# Shaping a nanobody against a DUF721 domain-containing protein

A tryptophan on a helix, with alanines and charged side chains around it, marks this site on the DUF721 domain-containing protein from a Chloroflexota bacterium. Every structure and binding effect described here is computed, and none is measured.

Target sequence: MGAGDRPSRSFAVEEAASALQRALLTCIGPGAAEQIALAQARLAWQEVTTEAGLARGPLHSRLTRISNGAARIEASDSMLAGELRLRADALAWAANRRMEDRPGASLRITSLTIVVGRGDRSGSL

Starting nanobody: QLQLVESGGGLVQAGGSMRLSCAASRNTILKYMGWHRQAPGKQRELVAKIEFDRINYADSVKGRFTISRDNTKNTVYLQMNSLKVEDTAVYYCAAEILFSGPFYWGQGTQVTVSS

Predicted starting complex, target first:
Amino acid sequence: MGAGDRPSRSFAVEEAASALQRALLTCIGPGAAEQIALAQARLAWQEVTTEAGLARGPLHSRLTRISNGAARIEASDSMLAGELRLRADALAWAANRRMEDRPGASLRITSLTIVVGRGDRSGSL
Amino acid sequence: QLQLVESGGGLVQAGGSMRLSCAASRNTILKYMGWHRQAPGKQRELVAKIEFDRINYADSVKGRFTISRDNTKNTVYLQMNSLKVEDTAVYYCAAEILFSGPFYWGQGTQVTVSS
């Protein structure tokens, strides 16, 4: 770190960028990284179900959690739940494809657990 | 709608190689991308396909043709090696959007294999 061992301008820029990247990873705790990954999975799920025509009018579903690749999906009613179960492999495949190039999208869906939610009990925004 | 643009066709001598490309016009998830061909006087036939992540080939091209996909470009390729005169045909790209009804077809590209 002495003055006589100063790297070139291009080396110094790359070294500073690498240090910044490590500092950012240190500031992001495991809980924040998990929340980012879940948010990306929820976004991918919304996009895929919208593209599939399964998210319109009163029909909606949401991904609430992922544990060991198992995604919990709350469907707005039992008919939608049936449709989601019928297409589960294709929907999971599509959601994972959507996440392939997204920052922080580290979770992957290997199965769906679909339940019928109590729509106005979400309480969440 | 979805447009498919083929490229890479032309004239080639038997035993030669050729690579076809097909690019989809918009960034949507395609559950199917594949190549079909139609020789003069014959019905259109499947050559190679990728459906989800599964690859299948017609028996007549196994070991000689290779299909591949670049998901970042929504592009499918067909590498054709050891070409034979009977491979002469118009080659069509086909695709299907996830849960969409129709197959989408390209305009076709002529491949001519001379002896």
């Amino acid at each position: 770190m002495g003055a006589g061992d100063r790297p070139s301008r291009s080396f110094a820029v790359e070294e500073a960028a690498s240090a910044l990247q490590r500092a950012l990873l240190t500031c992001i705790g495991p809980g924040a990284a998990e929340q980012i990954a879940l948010a990306q999975a929820r976004l991918a799920w919304q996009e895929v179900t919208t593209e599939a025509g399964l998210a319109r009018g009163p029909l909606h579903s949401r991904l609430t959690r992922i544990s060991n690749g198992a995604a919990r999906i709350e469907a707005s009613d039992s008919m939608l739940a049936g449709e989601l179960r019928l297409r589960a492999d294709a929907l999971a495949w599509a959601a994972n494809r959507r996440m392939e190039d997204r920052p922080g999208a580290s979770l992957r869906i290997t199965s769906l657990t679909i339940v019928v939610g109590r729509g106005d009990r979400s309480g969440s925004l | 709608q979805l447009q498919l643009v083929e490229s890479g066709g032309g004239l080639v001598q038997a035993g030669g190689s050729m690579r076809l490309s097909c690019a989809a016009s918009r960034n949507t998830i395609l559950k199917y991308m594949g190549w079909h061909r139609q020789a003069p006087g014959k019905q259109r036939e499947l050559v190679a396909k990728i459906e989800f992540d599964r690859i299948n080939y017609a028996d007549s091209v196994k070991g000689r043709f290779t299909i591949s996909r670049d998901n970042t470009k929504n592009t499918v390729y067909l590498q054709m090696n050891s070409l034979k005169v009977e491979d002469t045909a118009v080659y069509y790209c086909a695709a299907e959007i996830l849960f969409s009804g129709p197959f989408y077809w390209g305009q076709g590209t002529q491949v001519t294999v001379s002896s």

Residues are numbered sequentially along each chain, not by an antibody scheme. The tryptophan is target W93, and at the start it meets binder I29 from CDR1 and binder F52 and D53 from CDR2. In CDR3, binder F99 lies against target A52, R87, A90 and L91. Each mutant is compared with the parent sequence, meaning the best design up to that point.

## CDR1 and CDR2 around target E51 and W93

Q: What happens when CDR1 takes the substitution T28I?

A: Predicted binding is stronger. The threonine only grazes target E51, whereas isoleucine rests against it, and the backbone of binder I29 gains a hydrogen bond to the same glutamate. A glutamate has a short hydrocarbon stem beneath its charge, which probably suits the larger, nonpolar side chain. T28I joins the parent sequence.

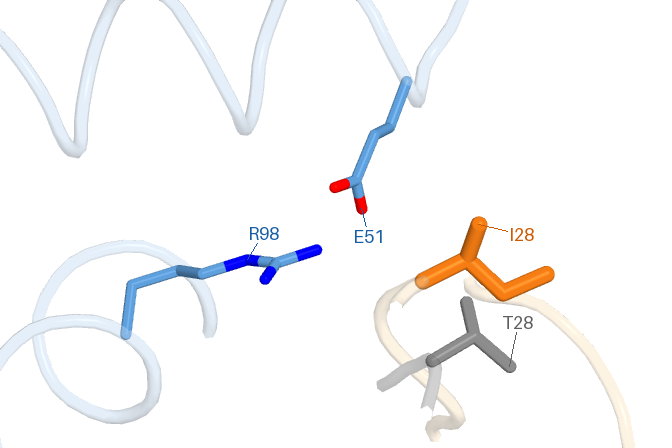
T28I is shown with the old side chain in gray, the new one in orange, and target E51 and R98 in blue. Only one of the repeated predictions is pictured each time, with dashes for its possible hydrogen bonds; a bond that most other predictions lack is treated as absent in the text.

Q: How does F52R, in CDR2, fare?

A: Predicted affinity is about the same. Phenylalanine lies against target W93, and arginine keeps that contact while touching target A90 and forming a salt bridge with target D89. Binder I29 gains contact with target E51, and binder F99 trades target R87 for V48 and A94. The new charge pair may only repay the loss of the ring, and the substitution is set aside.

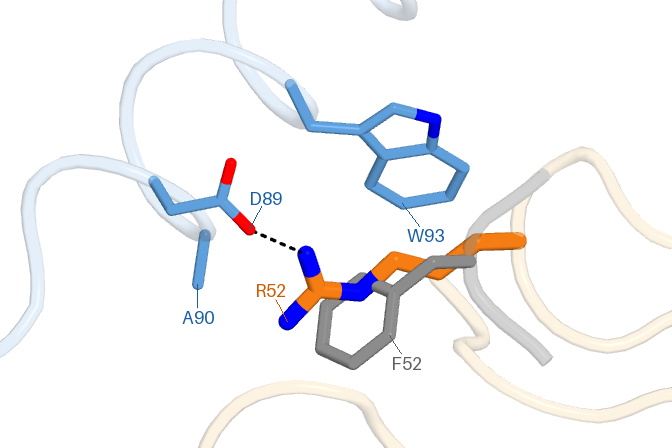
F52R is shown beside target D89, A90 and W93.

Q: What does the CDR2 charge reversal R54E do?

A: Predicted binding is essentially unchanged. Neither arginine nor glutamate makes a lasting contact with the target from this position, which would explain why the sign of the charge matters so little. The parent sequence keeps R54.

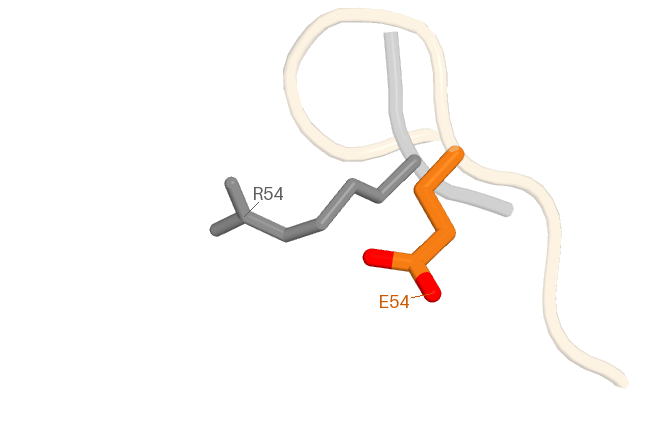
R54E is shown with no target residue near enough to draw.

Q: What follows from I28F, which puts a ring into CDR1?

A: It is predicted to impair binding. Isoleucine sits against target E51, but phenylalanine only brushes target E51 and R98. Since both the smaller threonine and the larger phenylalanine do less well, the position seems to need a particular shape as well as nonpolar character. I28 stays.

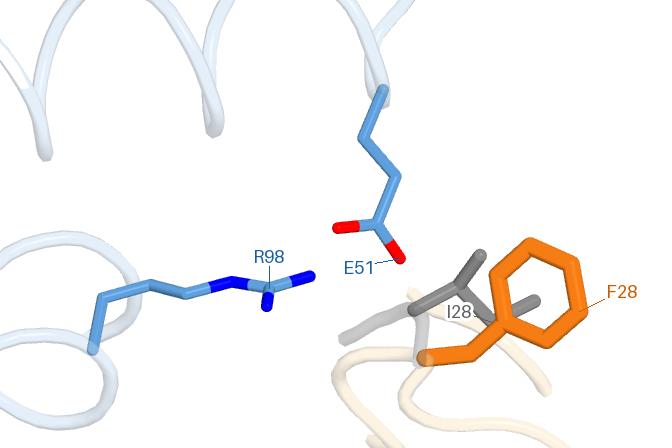
I28F is shown with target E51 and R98.

## CDR3 and CDR1 along the helical surface

Q: What is the effect of I97R in the binder's CDR3?

A: It is predicted to stabilize the complex. Isoleucine has no persistent target contact, while arginine just reaches target E51. Binder I29 also gains contact with that glutamate, though binder D53 stops resting against target W93. Attraction between opposite charges may help, but no salt bridge appears, so the explanation is tentative. The parent sequence now carries T28I/I97R.

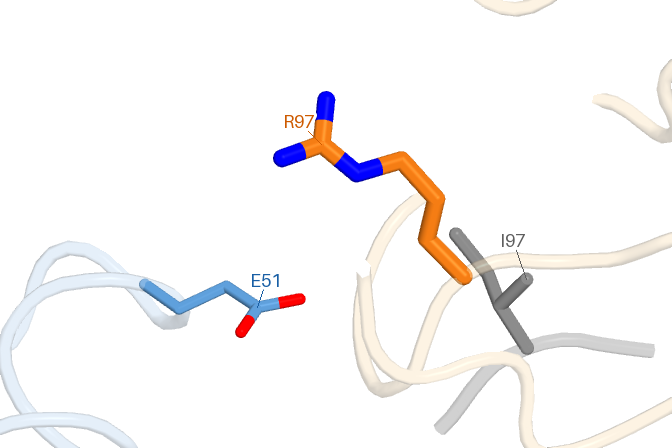
Binder I97R is shown with target E51.

Q: How does the CDR1 mutant I28L/I29A/L30F compare?

A: Predicted binding is far weaker, and the nanobody can no longer be placed reliably on the target. In the parent sequence, I28 meets target E51, I29 nestles among target E51, W93, A94 and R98, and L30 skims target W93. Alanine would fill much less of the space at position 29, although any of the substitutions could contribute. None is kept.

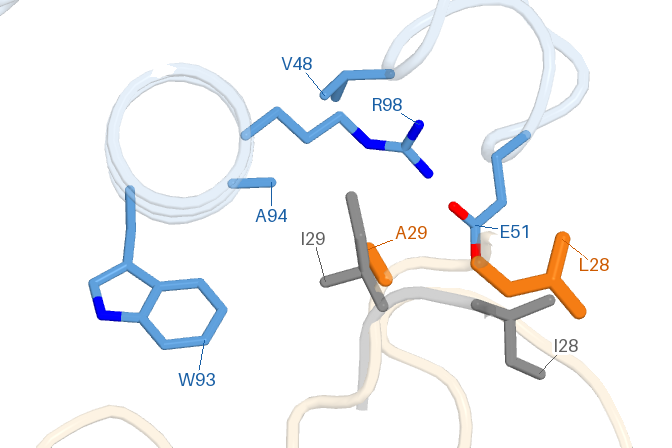
I29A and I28L are shown with target V48, E51, W93, A94 and R98.

Q: What about I28R/I29Q/L98I, spanning CDR1 and CDR3?

A: Predicted affinity is much lower, with no trustworthy model of the complex. Polar side chains replace both CDR1 isoleucines, and the leucine that lies against target W93 and A94 gives way to a differently branched isomer. Lost nonpolar contact is a plausible cause, but the effects cannot be separated. The parent sequence stands.

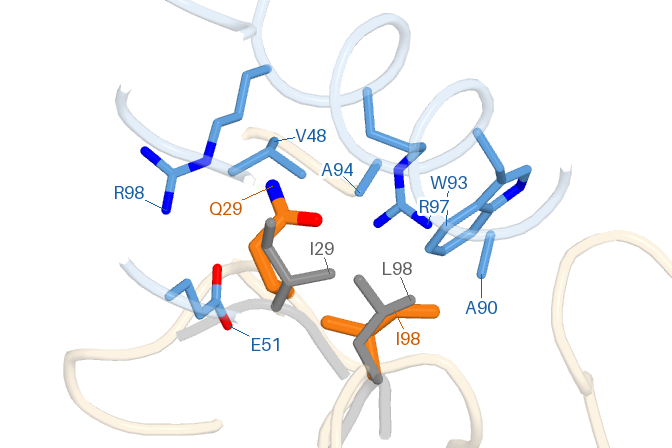
I29Q and L98I are shown with target residues including E51, W93, A94 and R98.

Q: What comes of I29L/K31R/F99I, in the same two loops?

A: It is predicted to destabilize the complex greatly. Binder L29 keeps the backbone hydrogen bond to target E51 but loses target W93, while binder R31, like the lysine, hardly reaches that ring. Binder I99 retains target A52 and R87 but gives up A90 and L91. Elsewhere, binder L98 gains target A90, and framework N71 loses a hydrogen bond to target E100. Chemically similar side chains can apparently fit quite differently, and the mutant is dropped.

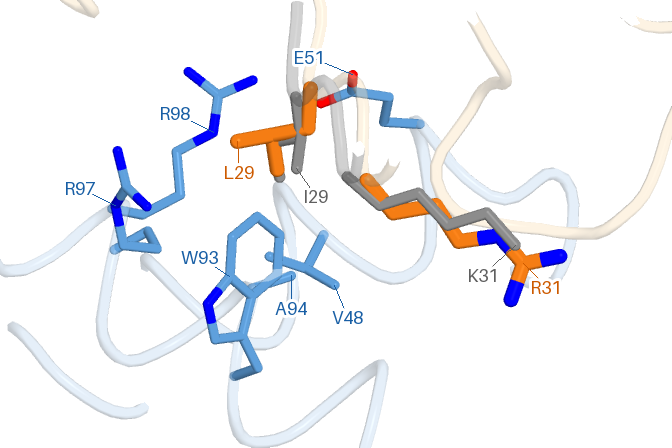
I29L and K31R are shown with target V48, E51, W93, A94, R97 and R98.

## CDR2 and the surroundings of target W93

Q: With arginine now at binder position 97, what does R54E do?

A: Predicted affinity again holds level. This CDR2 position still has no stable partner on the target with either side chain, so it appears tolerant of either charge in both backgrounds. R54 remains.

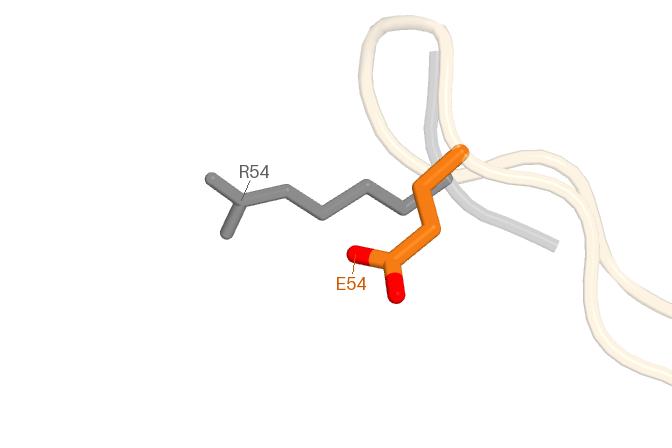
R54E is shown without target residues, as none lies close enough.

Q: How does the complex respond to F52E in CDR2?

A: Predicted binding is much weaker, and no dependable binding arrangement emerges. The phenylalanine being replaced covers target A90 and W93. Losing the ring is unlikely to be the whole cause, because arginine is tolerated here. Glutamate probably offers less surface to the tryptophan while bringing a negative charge near target D89. F52E is not carried forward.

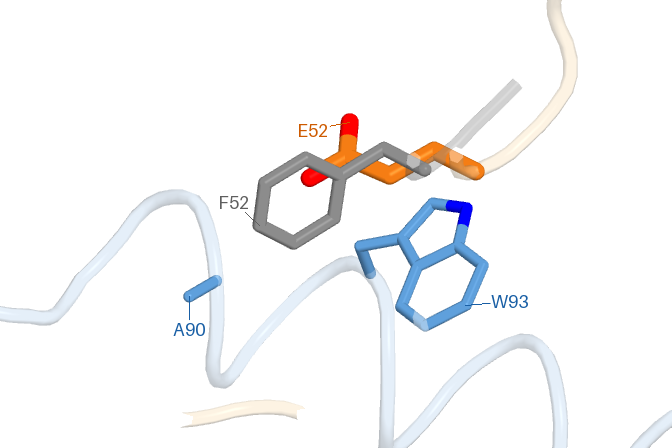
F52E is shown with target A90 and W93.

Q: What happens with L30Y/D53Y/L98V, one substitution in each CDR?

A: Predicted affinity is lower. Binder Y30 makes only glancing contact with target W93 and R97. Binder Y53 lies against target W93 and E100, exchanging the aspartate's hydrogen bond to the former for one to the latter. Binder V98 keeps target W93 but loses A94.

Nearby, binder F52 loses target A90, binder N71 loses its bond to target E100, and binder F99 shifts from target R87 toward V48, E51 and A94. The new contacts seem not to repay the old ones, so the parent sequence is retained.

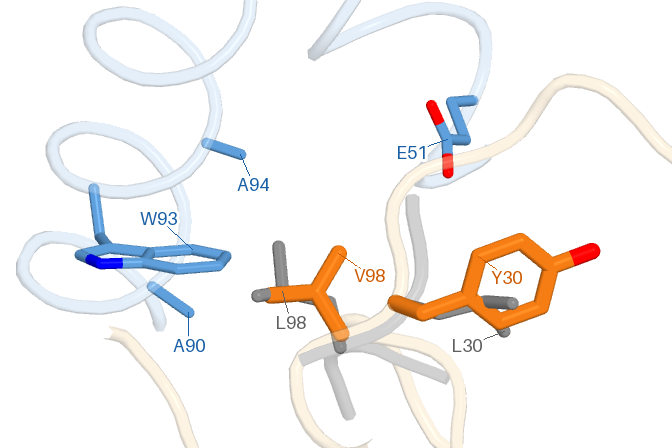
L98V and L30Y are shown with target E51, A90, W93 and A94, with the old binder laid onto the new pose.

## The loops facing target A52, A90 and A94

Q: Where does I29Y/R97Y/L98I, in the binder's CDR1 and CDR3, leave the design?

A: It is predicted to impair binding severely, and the nanobody's position becomes uncertain. Tyrosine may be too bulky for the space that binder I29 occupies among target E51, W93, A94 and R98. The mutant also removes the arginine near target E51 and reshapes the side chain beside target W93 and A94, so no single substitution can be blamed. All are discarded.

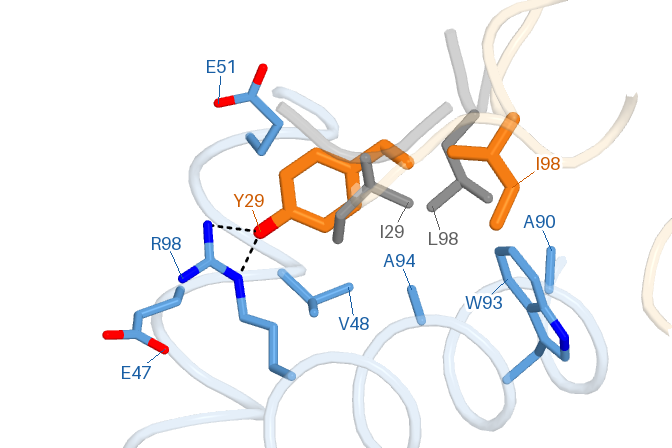
I29Y and L98I are shown with target residues including V48, E51, W93, A94 and R98.

Q: What does L98D do on its own in CDR3?

A: Predicted affinity is far lower, and the complex has no reliable modelled structure. Leucine lies on the ring of target W93 and the methyl group of target A94. Aspartate has a similar branched outline, but its charge is costly to remove from water, and this nonpolar patch probably offers little in return. L98 stays.

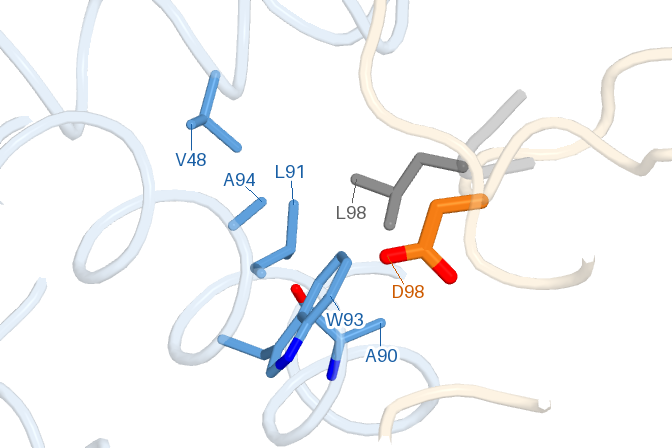
L98D is shown with target V48, A90, L91, W93 and A94.

Q: And what does F99D do, one position along?

A: Predicted binding is about as strong as before. Phenylalanine contacts target A52, R87, A90 and L91, of which aspartate keeps only A52. Meanwhile, binder L98 leaves target W93, settles against target A52 and forms a backbone hydrogen bond to target R87. This rearrangement may compensate for the missing ring, suggesting that even a well-connected residue can be replaceable. The parent sequence keeps F99.

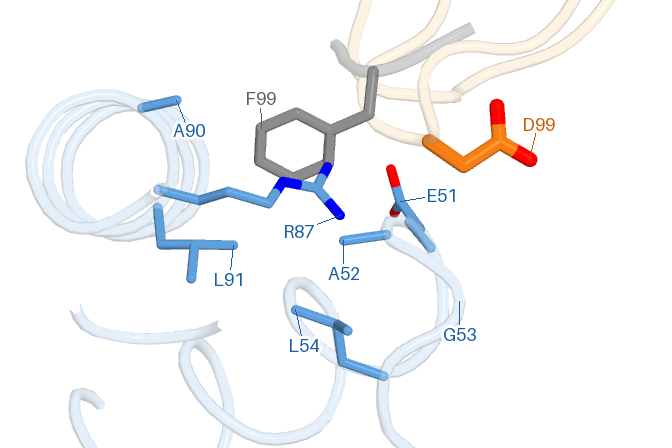
F99D is shown with target residues including A52, R87, A90 and L91.

Q: What is the result of F52R/R97I/P102Q, across the binder's CDR2 and CDR3?

A: It is predicted to improve binding greatly, and it becomes the parent sequence. Binder R52 gives up target A90, stays against target W93 and forms a salt bridge with target D89. The restored I97 loses the faint touch on target E51, and position 102 has no lasting contact as proline or glutamine. Binder D53 again rests against target W93, binder F99 gains target V48 and E51, and binder L98 loses target A94.

These contacts do not explain the size of the gain, since F52R alone is neutral earlier and R97I undoes a favorable substitution. This mutant differs from the earlier F52R mutant only by P102Q, which suggests an indirect role for the glutamine, perhaps through the shape of CDR3.

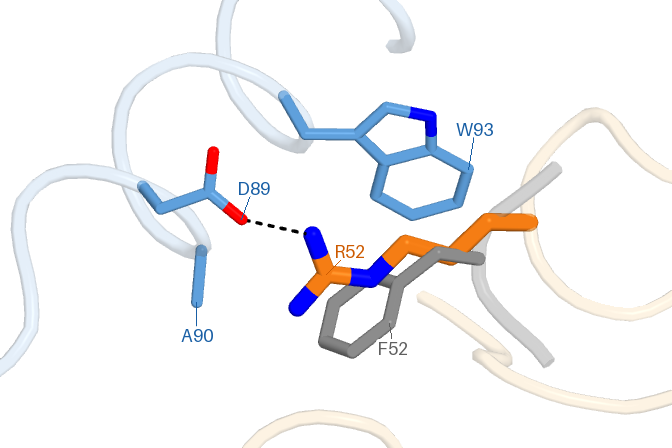
F52R is shown with target D89, A90 and W93.

Q: How does I28R/L30V/R52A, in CDR1 and CDR2, turn out?

A: Predicted binding is far weaker, with no convincing placement of the nanobody. Alanine cannot make the salt bridge that binder R52 forms with target D89, and it offers little surface to target W93. The mutant also replaces the isoleucine against target E51 and shortens the leucine that skims W93. Their separate costs are unknown, and the parent sequence is unchanged.

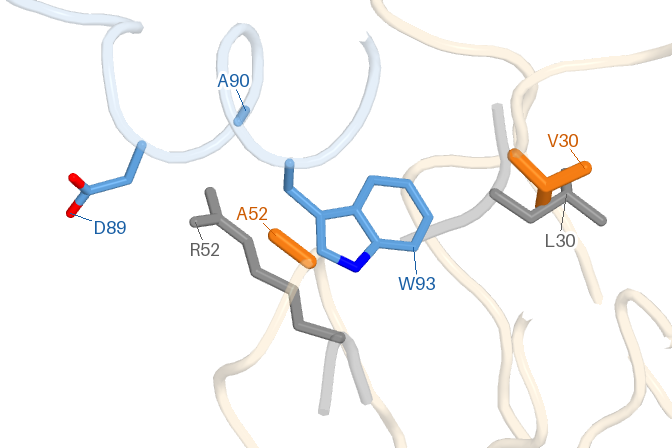
R52A and L30V are shown with target D89, A90 and W93.

## The interface as a whole

The best design of the series carries T28I/F52R/P102Q, and its predicted binding is far stronger than that of the starting nanobody.

Final nanobody: QLQLVESGGGLVQAGGSMRLSCAASRNIILKYMGWHRQAPGKQRELVAKIERDRINYADSVKGRFTISRDNTKNTVYLQMNSLKVEDTAVYYCAAEILFSGQFYWGQGTQVTVSS

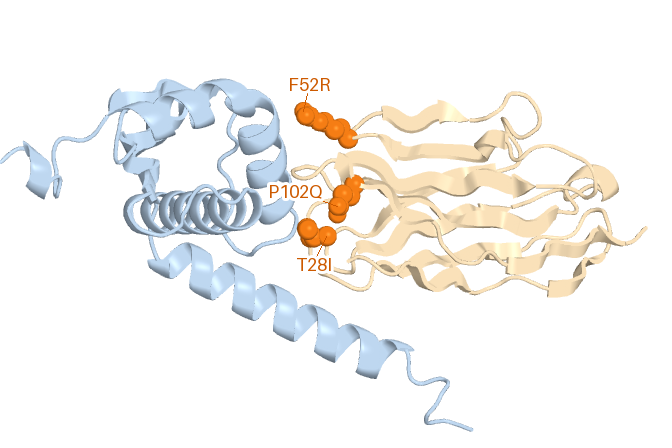
The whole final complex is shown with the target in pale blue, the binder in pale orange and the side chains that differ from the start as orange spheres.

In this confidently modelled interface, all three CDRs meet target W93, through binder I29, R52, D53 and L98. Polar contacts surround them. Binder N27 hydrogen-bonds to target R98, and binder N71 to target E100, while binder D53 adds a hydrogen bond to target W93 and a salt bridge with target R97. Framework R69 remains close to that same target arginine, a possible source of repulsion.

The predictions favor isoleucine at binder position 28, against target E51, and leucine at position 98, against target W93. They also favor keeping I29, although it is only ever replaced alongside other residues. At position 52 they favor a side chain that can lie along the tryptophan, with the best result from an arginine that reaches target D89, accompanied by binder I97 and Q102. Position 54 accepts either charge, and position 99 tolerates aspartate despite the broad contacts of its phenylalanine.

The predictions argue against an acidic side chain at binder position 52 or 98, against phenylalanine at 28, and against combinations that shrink, enlarge, rebranch or add polarity to I29. Overall, they favor closely fitted hydrocarbon around target W93 and A94, with complementary charges at the rim.